Minibinder design against a MucR family transcriptional regulator

The binder covered a mostly helical surface of a MucR family transcriptional regulator from Alphaproteobacteria, where arginines and lysines lay among hydrophobic side chains. The 94-residue minibinder met it with a sheet and its adjoining loops. All complexes were modeled, and every binding outcome is a prediction drawn from those models.

Target sequence: MSEEAGRNENLITLTADIVAAHVTNNKVEVGDIPRLIGSVYDALASVGQPGKPEQQAPVPAVSIRASIKPDYIVCLEDGKKLKMLKRHLMTHYQMTPDQYRAKWGLPADYPMVAPNYAEQRRELAKKIGLGRQPTVRRGRGKRKKLSIAT

Starting binder: DFYMIKKIKIKISDDVKYVIYIFKDEETGLYDVDAQMYTKKNPKPKNDELDLPIFPSKKKAREYAAFFIKEALKYGDDFKKTEEKAKELYKKNQ

The two are predicted to dock like this:
Amino acid sequence: MSEEAGRNENLITLTADIVAAHVTNNKVEVGDIPRLIGSVYDALASVGQPGKPEQQAPVPAVSIRASIKPDYIVCLEDGKKLKMLKRHLMTHYQMTPDQYRAKWGLPADYPMVAPNYAEQRRELAKKIGLGRQPTVRRGRGKRKKLSIAT
Amino acid sequence: DFYMIKKIKIKISDDVKYVIYIFKDEETGLYDVDAQMYTKKNPKPKNDELDLPIFPSKKKAREYAAFFIKEALKYGDDFKKTEEKAKELYKKNQ
Repeated sequence: MSEEAGRNENLITLTADIVAAHVTNNKVEVGDIPRLIGSVYDALASVGQPGKPEQQAPVPAVSIRASIKPDYIVCLEDGKKLKMLKRHLMTHYQMTPDQYRAKWGLPADYPMVAPNYAEQRRELAKKIGLGRQPTVRRGRGKRKKLSIAT
Repeated sequence: DFYMIKKIKIKISDDVKYVIYIFKDEETGLYDVDAQMYTKKNPKPKNDELDLPIFPSKKKAREYAAFFIKEALKYGDDFKKTEEKAKELYKKNQ
């Protein structure tokens, strides 16, 4: 979602003034005017210190790389260690996973469930006959690591 | 795919309330119960983010929620004790 090119009415007004002054003193083909407008607008927008932070989204509580651990995920909004982000985002922030990924610039496959916890949930569901796809290849790992209410 | 199916609000006192959510995970068929406590002193909810109980059916999730409510009425703003006793009571009735 690119809205940095959003309409800053001050920038548009200044662009129009500069372009009008320029065409008053110079011959500009009508077909070139849109390009001139774009160039002046872009130049004015960049005067705000190119390379300076644009007051982007707030700094995450931890680095994105450090936020994913085998047994938990750290919420970038508040630094909390969680096993499932979606539940936390929904109840504490009224935020969907897509909104969360967009806010923090996360890849589309950024996990919403800690990897080991996701496996534990799948194994539990399989053990009690819930999952939607039976597997022919059963893992041999030990599955009773955490107490889970049945 | 993972969504809330029930939200139960209960006011323990003027200062303490709980909101209990029940979620359905369609990928696994499991149900999660998330009990969150609010107090006037701390507007941000308190809950157990790491050891949330999960259940094989809606019925069992609702049963646990009922036990949680019973213990919350007894222990008030002691979330840890409420959760501990609710889990004990649930297991005892299985």

Substitutions always refer to the binder. Each trial was made on, and compared with, the parent, meaning the best design up to that point.

Trial 1. D32Y/N47D/P56K replaced a strand aspartate salt-bridged to target R87 and R121, and loop residues that grazed target H92 (N47) and I128 and L130 (P56). The variant was predicted to come out far behind the parent. No reliable pose emerged. Losing the acid between the arginines was a plausible cause, though it was not tested alone.

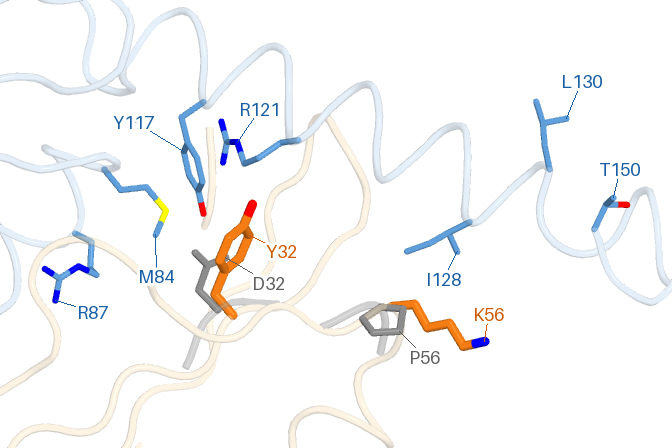
D32Y and P56K near target R87, R121, I128 and L130, with old side chains gray, new ones orange and target residues blue. These views use one predicted model apiece and draw its polar contacts as dashes; the discussion ignores those that don't recur across predictions.

Trial 2. F2Y/D51E changed a first-strand phenylalanine lying against target M84, K86 and R87, and a loop aspartate that brushed target K83. This binder was expected to bind more avidly than the parent, and it became the new parent. Y2 kept the packing and added a hydrogen bond to target R87, which also gained a salt bridge from binder D34. E51 made no lasting contact, so the tyrosine hydroxyl seemed the likelier contributor.

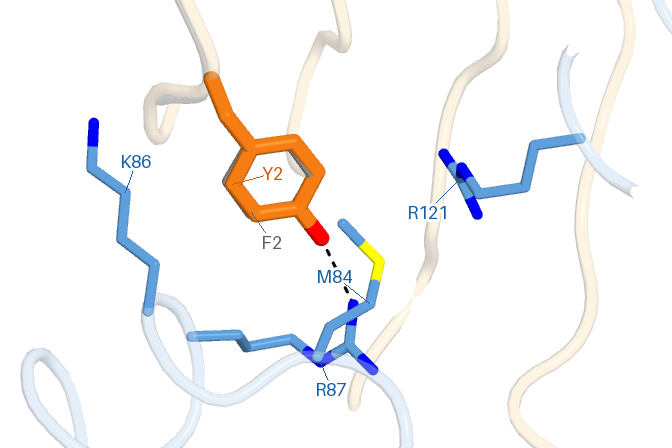
F2Y beside target M84, K86 and R87.

Trial 3. T28F/L50E/L52V altered three loop residues. T28 had packed against target R121 and R122, with a backbone hydrogen bond to G131, while L50 lay on target L82 and K83, and L52 on target R87. In the models, the set appeared to compromise binding. The pose moved, F28 lacked the G131 bond, E50 only skimmed R87, and V52 stayed on it. A bulky ring at 28 or a charge in place of L50 may have unsettled the fit.

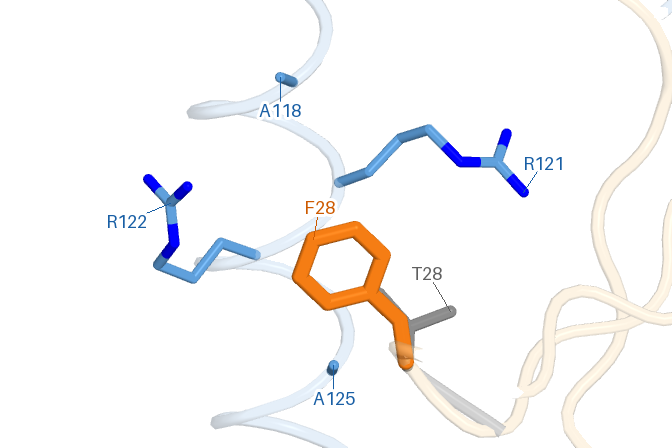
T28F near target R121, R122 and A125, with the old binder overlaid on the new pose.

Trial 4. Y2F/K17Y/P56A removed the hydroxyl bonded to target R87, a strand lysine with no stable contact, and the proline near target I128 and L130. The prediction placed it behind the parent. F2 held target M84 and its backbone bond to K86 but lost R87, although binder D1 gained a salt bridge to K86. Contacts at 17 and 56 were unchanged, again suggesting that the hydroxyl mattered.

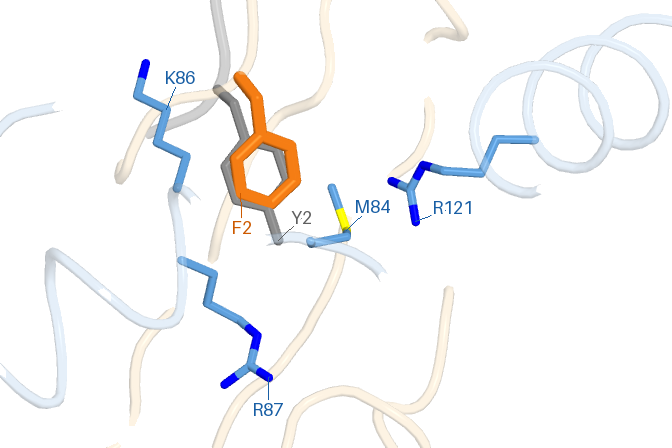
Y2F beside target M84, K86 and R87.

Trial 5. L30F/D34V/L50M changed the strand leucine on target R121, L124 and A125, the aspartate paired with target R87, and the leucine on target L82 and K83. The binder was predicted to bind less avidly than the parent. F30 traded R121 for I128, and M50 kept the old packing and added a backbone bond to K83. V34 could not form a salt bridge, and binder Y2 also lost its hydrogen bond to R87, so a poorer hold on that arginine may have contributed.

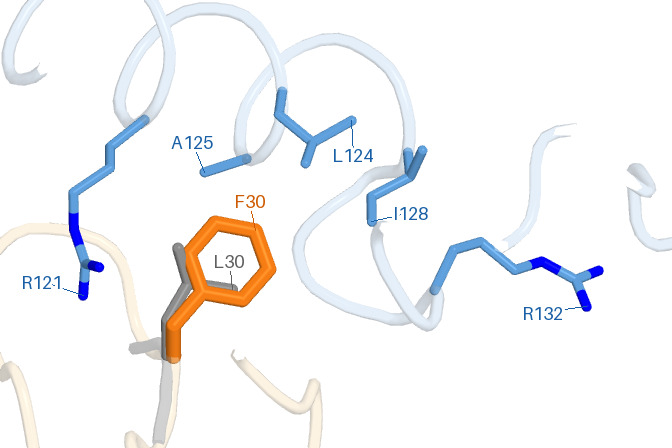
L30F near target R121, L124, A125 and I128, with the old binder overlaid on the new pose.

Trial 6. Q36L/N42D/L50H replaced a strand glutamine hydrogen-bonded to target T91, a loop asparagine without a steady partner, and the leucine on target L82 and K83. The combination appeared to boost predicted binding and was carried forward. L36 packed against target T91 and H92, H50 exchanged packing for a backbone bond to K83, and D42 stayed free. Leucine may have suited the threonine methyl and histidine ring, but its share of the gain was not isolated.

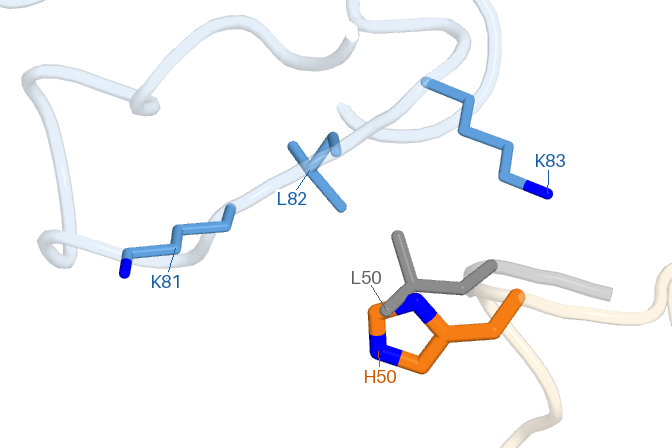
L50H beside target K81, L82 and K83.

Trial 7. E27Q/L30F changed a loop glutamate in light contact with target R122, G131 and R132, and the leucine on target R121 and L124. The pair was expected to fall behind the parent. Q27 only grazed G131, and binder T28 came off R122. F30 spread onto target A125, I128 and L130, so broader contact did not ensure a better result. The ring may have been too large, or the lost charge may have mattered near the arginines.

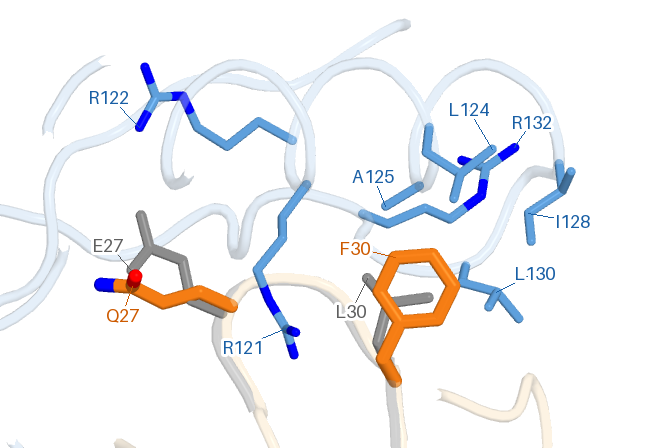
L30F and E27Q near target R121, R122, L124, A125, I128, L130 and R132.

Trial 8. M4R/F23M/D48N replaced a strand methionine that brushed target M90, a strand phenylalanine on target R87, M90 and T91, and a loop aspartate with no stable contact. This binder was modeled to bind more avidly and became the parent. R4 packed on M90 and hydrogen-bonded to T91, M23 kept only R87, and N48 made a backbone bond to R87. Binder D1 and Y2 gained polar links to target K86, while binder D32 lost its R87 salt bridge. The long arginine plausibly took over the surface that the ring had vacated.

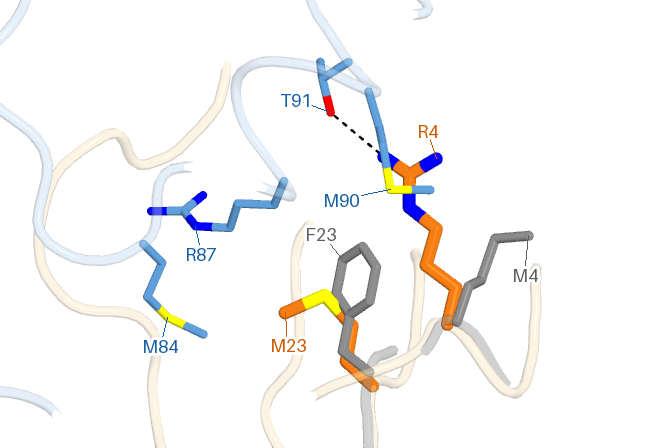
F23M and M4R near target M84, R87, M90 and T91.

Trial 9. K9E/K80E reversed the charges of a strand lysine and a helix lysine on the binder, neither in steady contact with the target. The predicted effect was about neutral, and the parent stayed. The glutamates found no partners either, suggesting that negative charge away from the basic surface offered little.

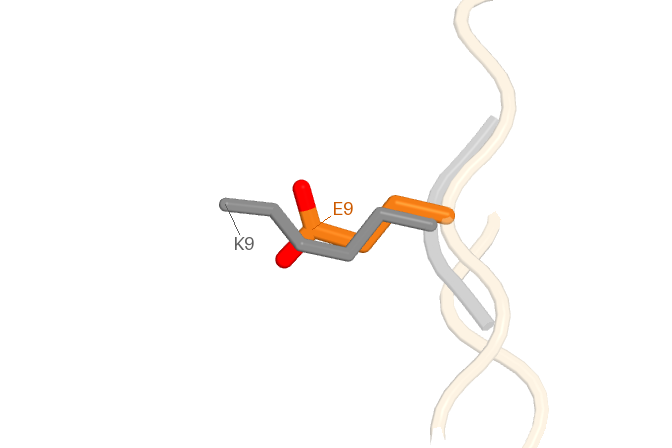
K9E, with no target residue close enough to draw.

Trial 10. K46Y/K58E/K70L replaced a loop lysine and two helix lysines, all without lasting target contacts. The variant was predicted to come out roughly level with the parent, which was retained. The new side chains also stayed clear of the target. Packing by binder D34 on target R87 and binder P45 on target H92 lapsed at little apparent cost.

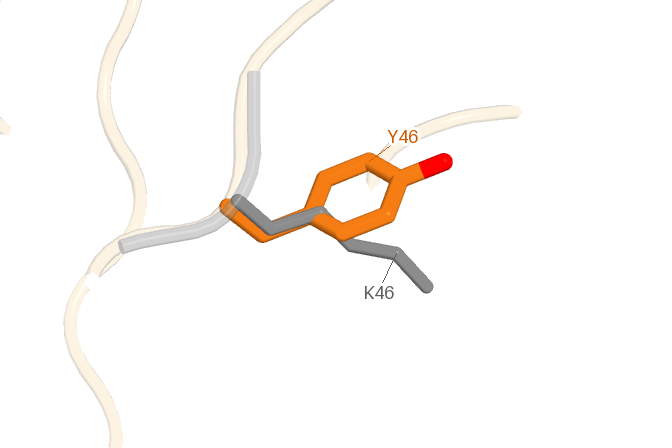
K46Y, with no target residue close enough to draw.

Trial 11. L30T/L52I changed the leucine on target R121, L124 and A125 and the leucine on target R87. The binder was expected to bind far less avidly than the parent. T30 reached only A125, while I52 kept R87 and added target M84 and a backbone bond to Y117. The pose shifted, and binder D1 and Y2 lost their polar links to target K86. Threonine was probably too short and polar for its patch, though isoleucine could also have moved the loop.

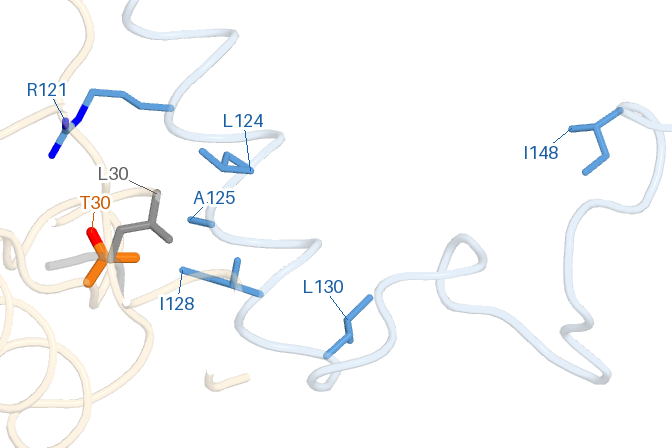
L30T near target R121, L124 and A125.

Trial 12. D1W/N48Q/F55W replaced the terminal aspartate paired with target K86, the asparagine with a backbone bond to target R87, and a loop phenylalanine on target A149. The set appeared to compromise predicted binding severely. Q48 kept its bond, but W1 hardly met K86, W55 lost contact, and binder I54 lost its backbone bond to A149. The tryptophans seemed to loosen separate parts of the interface.

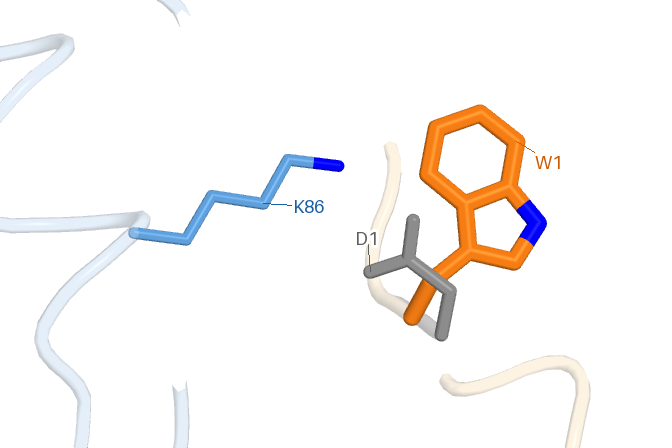
D1W beside target K86.

Trial 13. Y38F/K60N/K80E changed a strand tyrosine and two helix lysines of the binder, none with a steady target partner. It was predicted to finish about level with the parent and was not kept. The replacements made no stable contacts. Binder residues 54 to 56 lost their links to target I148 and A149, which suggested that this hold on the target's tail was dispensable.

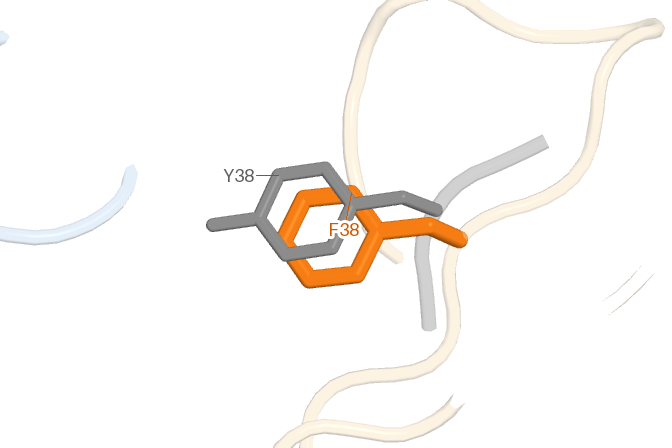
Y38F, with no target residue close enough to draw.

Trial 14. M23F/P53L changed the methionine on target R87 and a loop proline that grazed target A149. The binder was modeled to bind much less avidly than the parent. F23 regained target M90 and T91 and L53 had no stable contact, but the pose moved and the polar links from binder D1 and Y2 to target K86 broke. Earlier parents had carried F23, so it may have competed with the newer binder R4, or the loop may have needed its rigid proline.

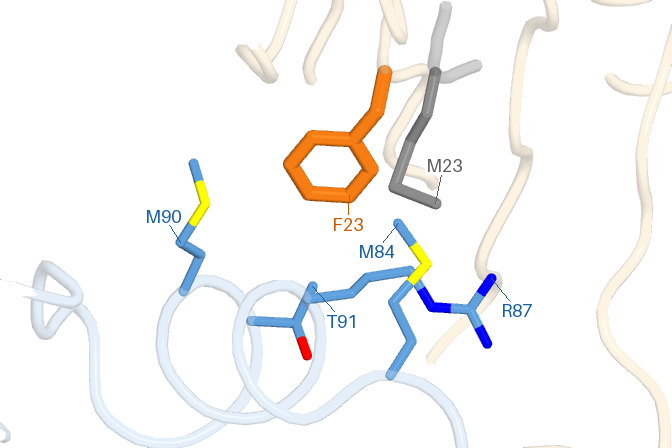
M23F near target M84, R87, M90 and T91.

Trial 15. D25K/E26Q/L36Q replaced the strand aspartate salt-bridged to target R121, a loop glutamate brushing target R132, and the leucine on target T91. By prediction, these substitutions badly compromised binding. The complex had no dependable pose. Earlier designs had docked with Q36, so repulsion between the new lysine and R121 was the more likely cause.

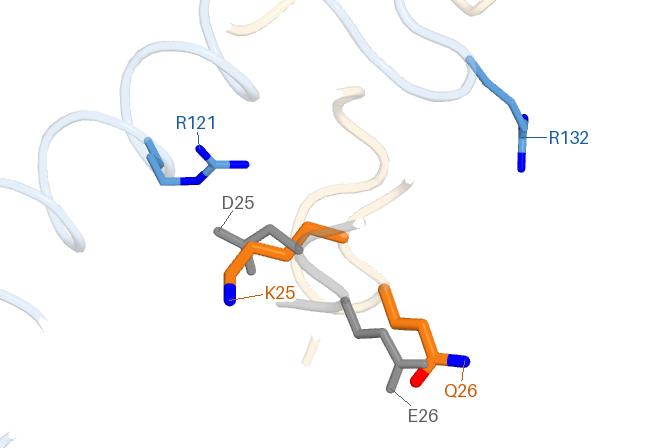
D25K and E26Q near target R121 and R132.

Trial 16. N47S/I54L/F55L changed loop residues that had hydrogen-bonded to target H92 (N47), contacted target L124, L146 and A149 (I54), and packed on A149 (F55). The variant was expected to land far behind the parent. S47 bonded to target R87 instead, L54 lay on R121 and L124, and L55 moved to I148. Binder Y2 lost its bonds to the backbone of target K86 and R87. That loss may have counted, but the contacts did not clearly explain so large a drop.

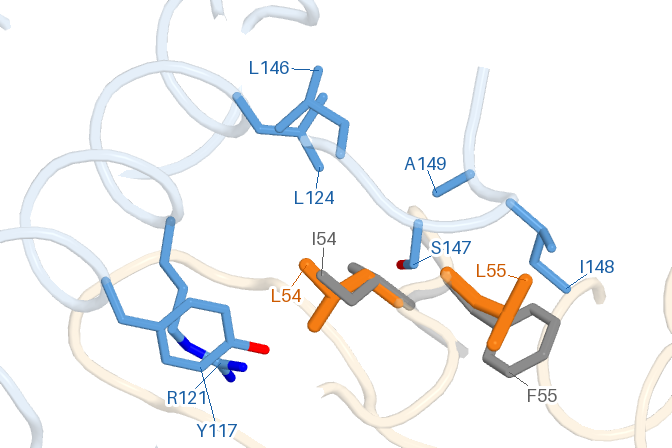
I54L and F55L near target R121, L124, L146, I148 and A149.

The best design came from trial 8 and carried F2Y/M4R/F23M/Q36L/N42D/D48N/L50H/D51E. It was predicted to bind far better than the starting binder, with a confidently modeled interface.

Final binder: DYYRIKKIKIKISDDVKYVIYIMKDEETGLYDVDALMYTKKDPKPKNNEHELPIFPSKKKAREYAAFFIKEALKYGDDFKKTEEKAKELYKKNQ

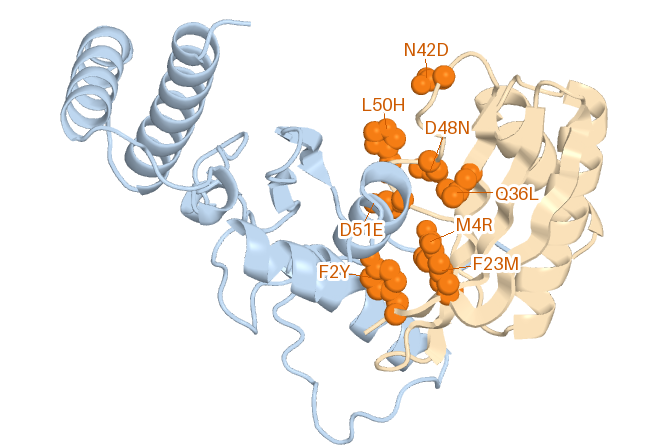
The final complex, with the target pale blue, the binder pale orange and side chains that differ from the start as orange spheres.

The predictions favored a binder that met the target's basic residues with well-placed acids: binder D25 and D32 at target R121, D34 at R87, D1 at K86 and E27 at R122. Between these, they favored a tyrosine at binder position 2 for packing and hydrogen bonding around target M84, K86 and R87, and a leucine at 30 against target R121, L124 and A125. Target M90 and T91 appeared best served by binder R4 and L36, with a flexible methionine at 23 on neighboring R87. These preferences were inferred from substitutions made in groups.

The models disfavored variants that removed or reversed those acids, put phenylalanine or threonine at binder position 30, or altered binder residues 52 to 55. Polar links to target K86 were lost in several of the largest predicted drops and seemed worth preserving, whereas changing surface charge away from the interface made little predicted difference.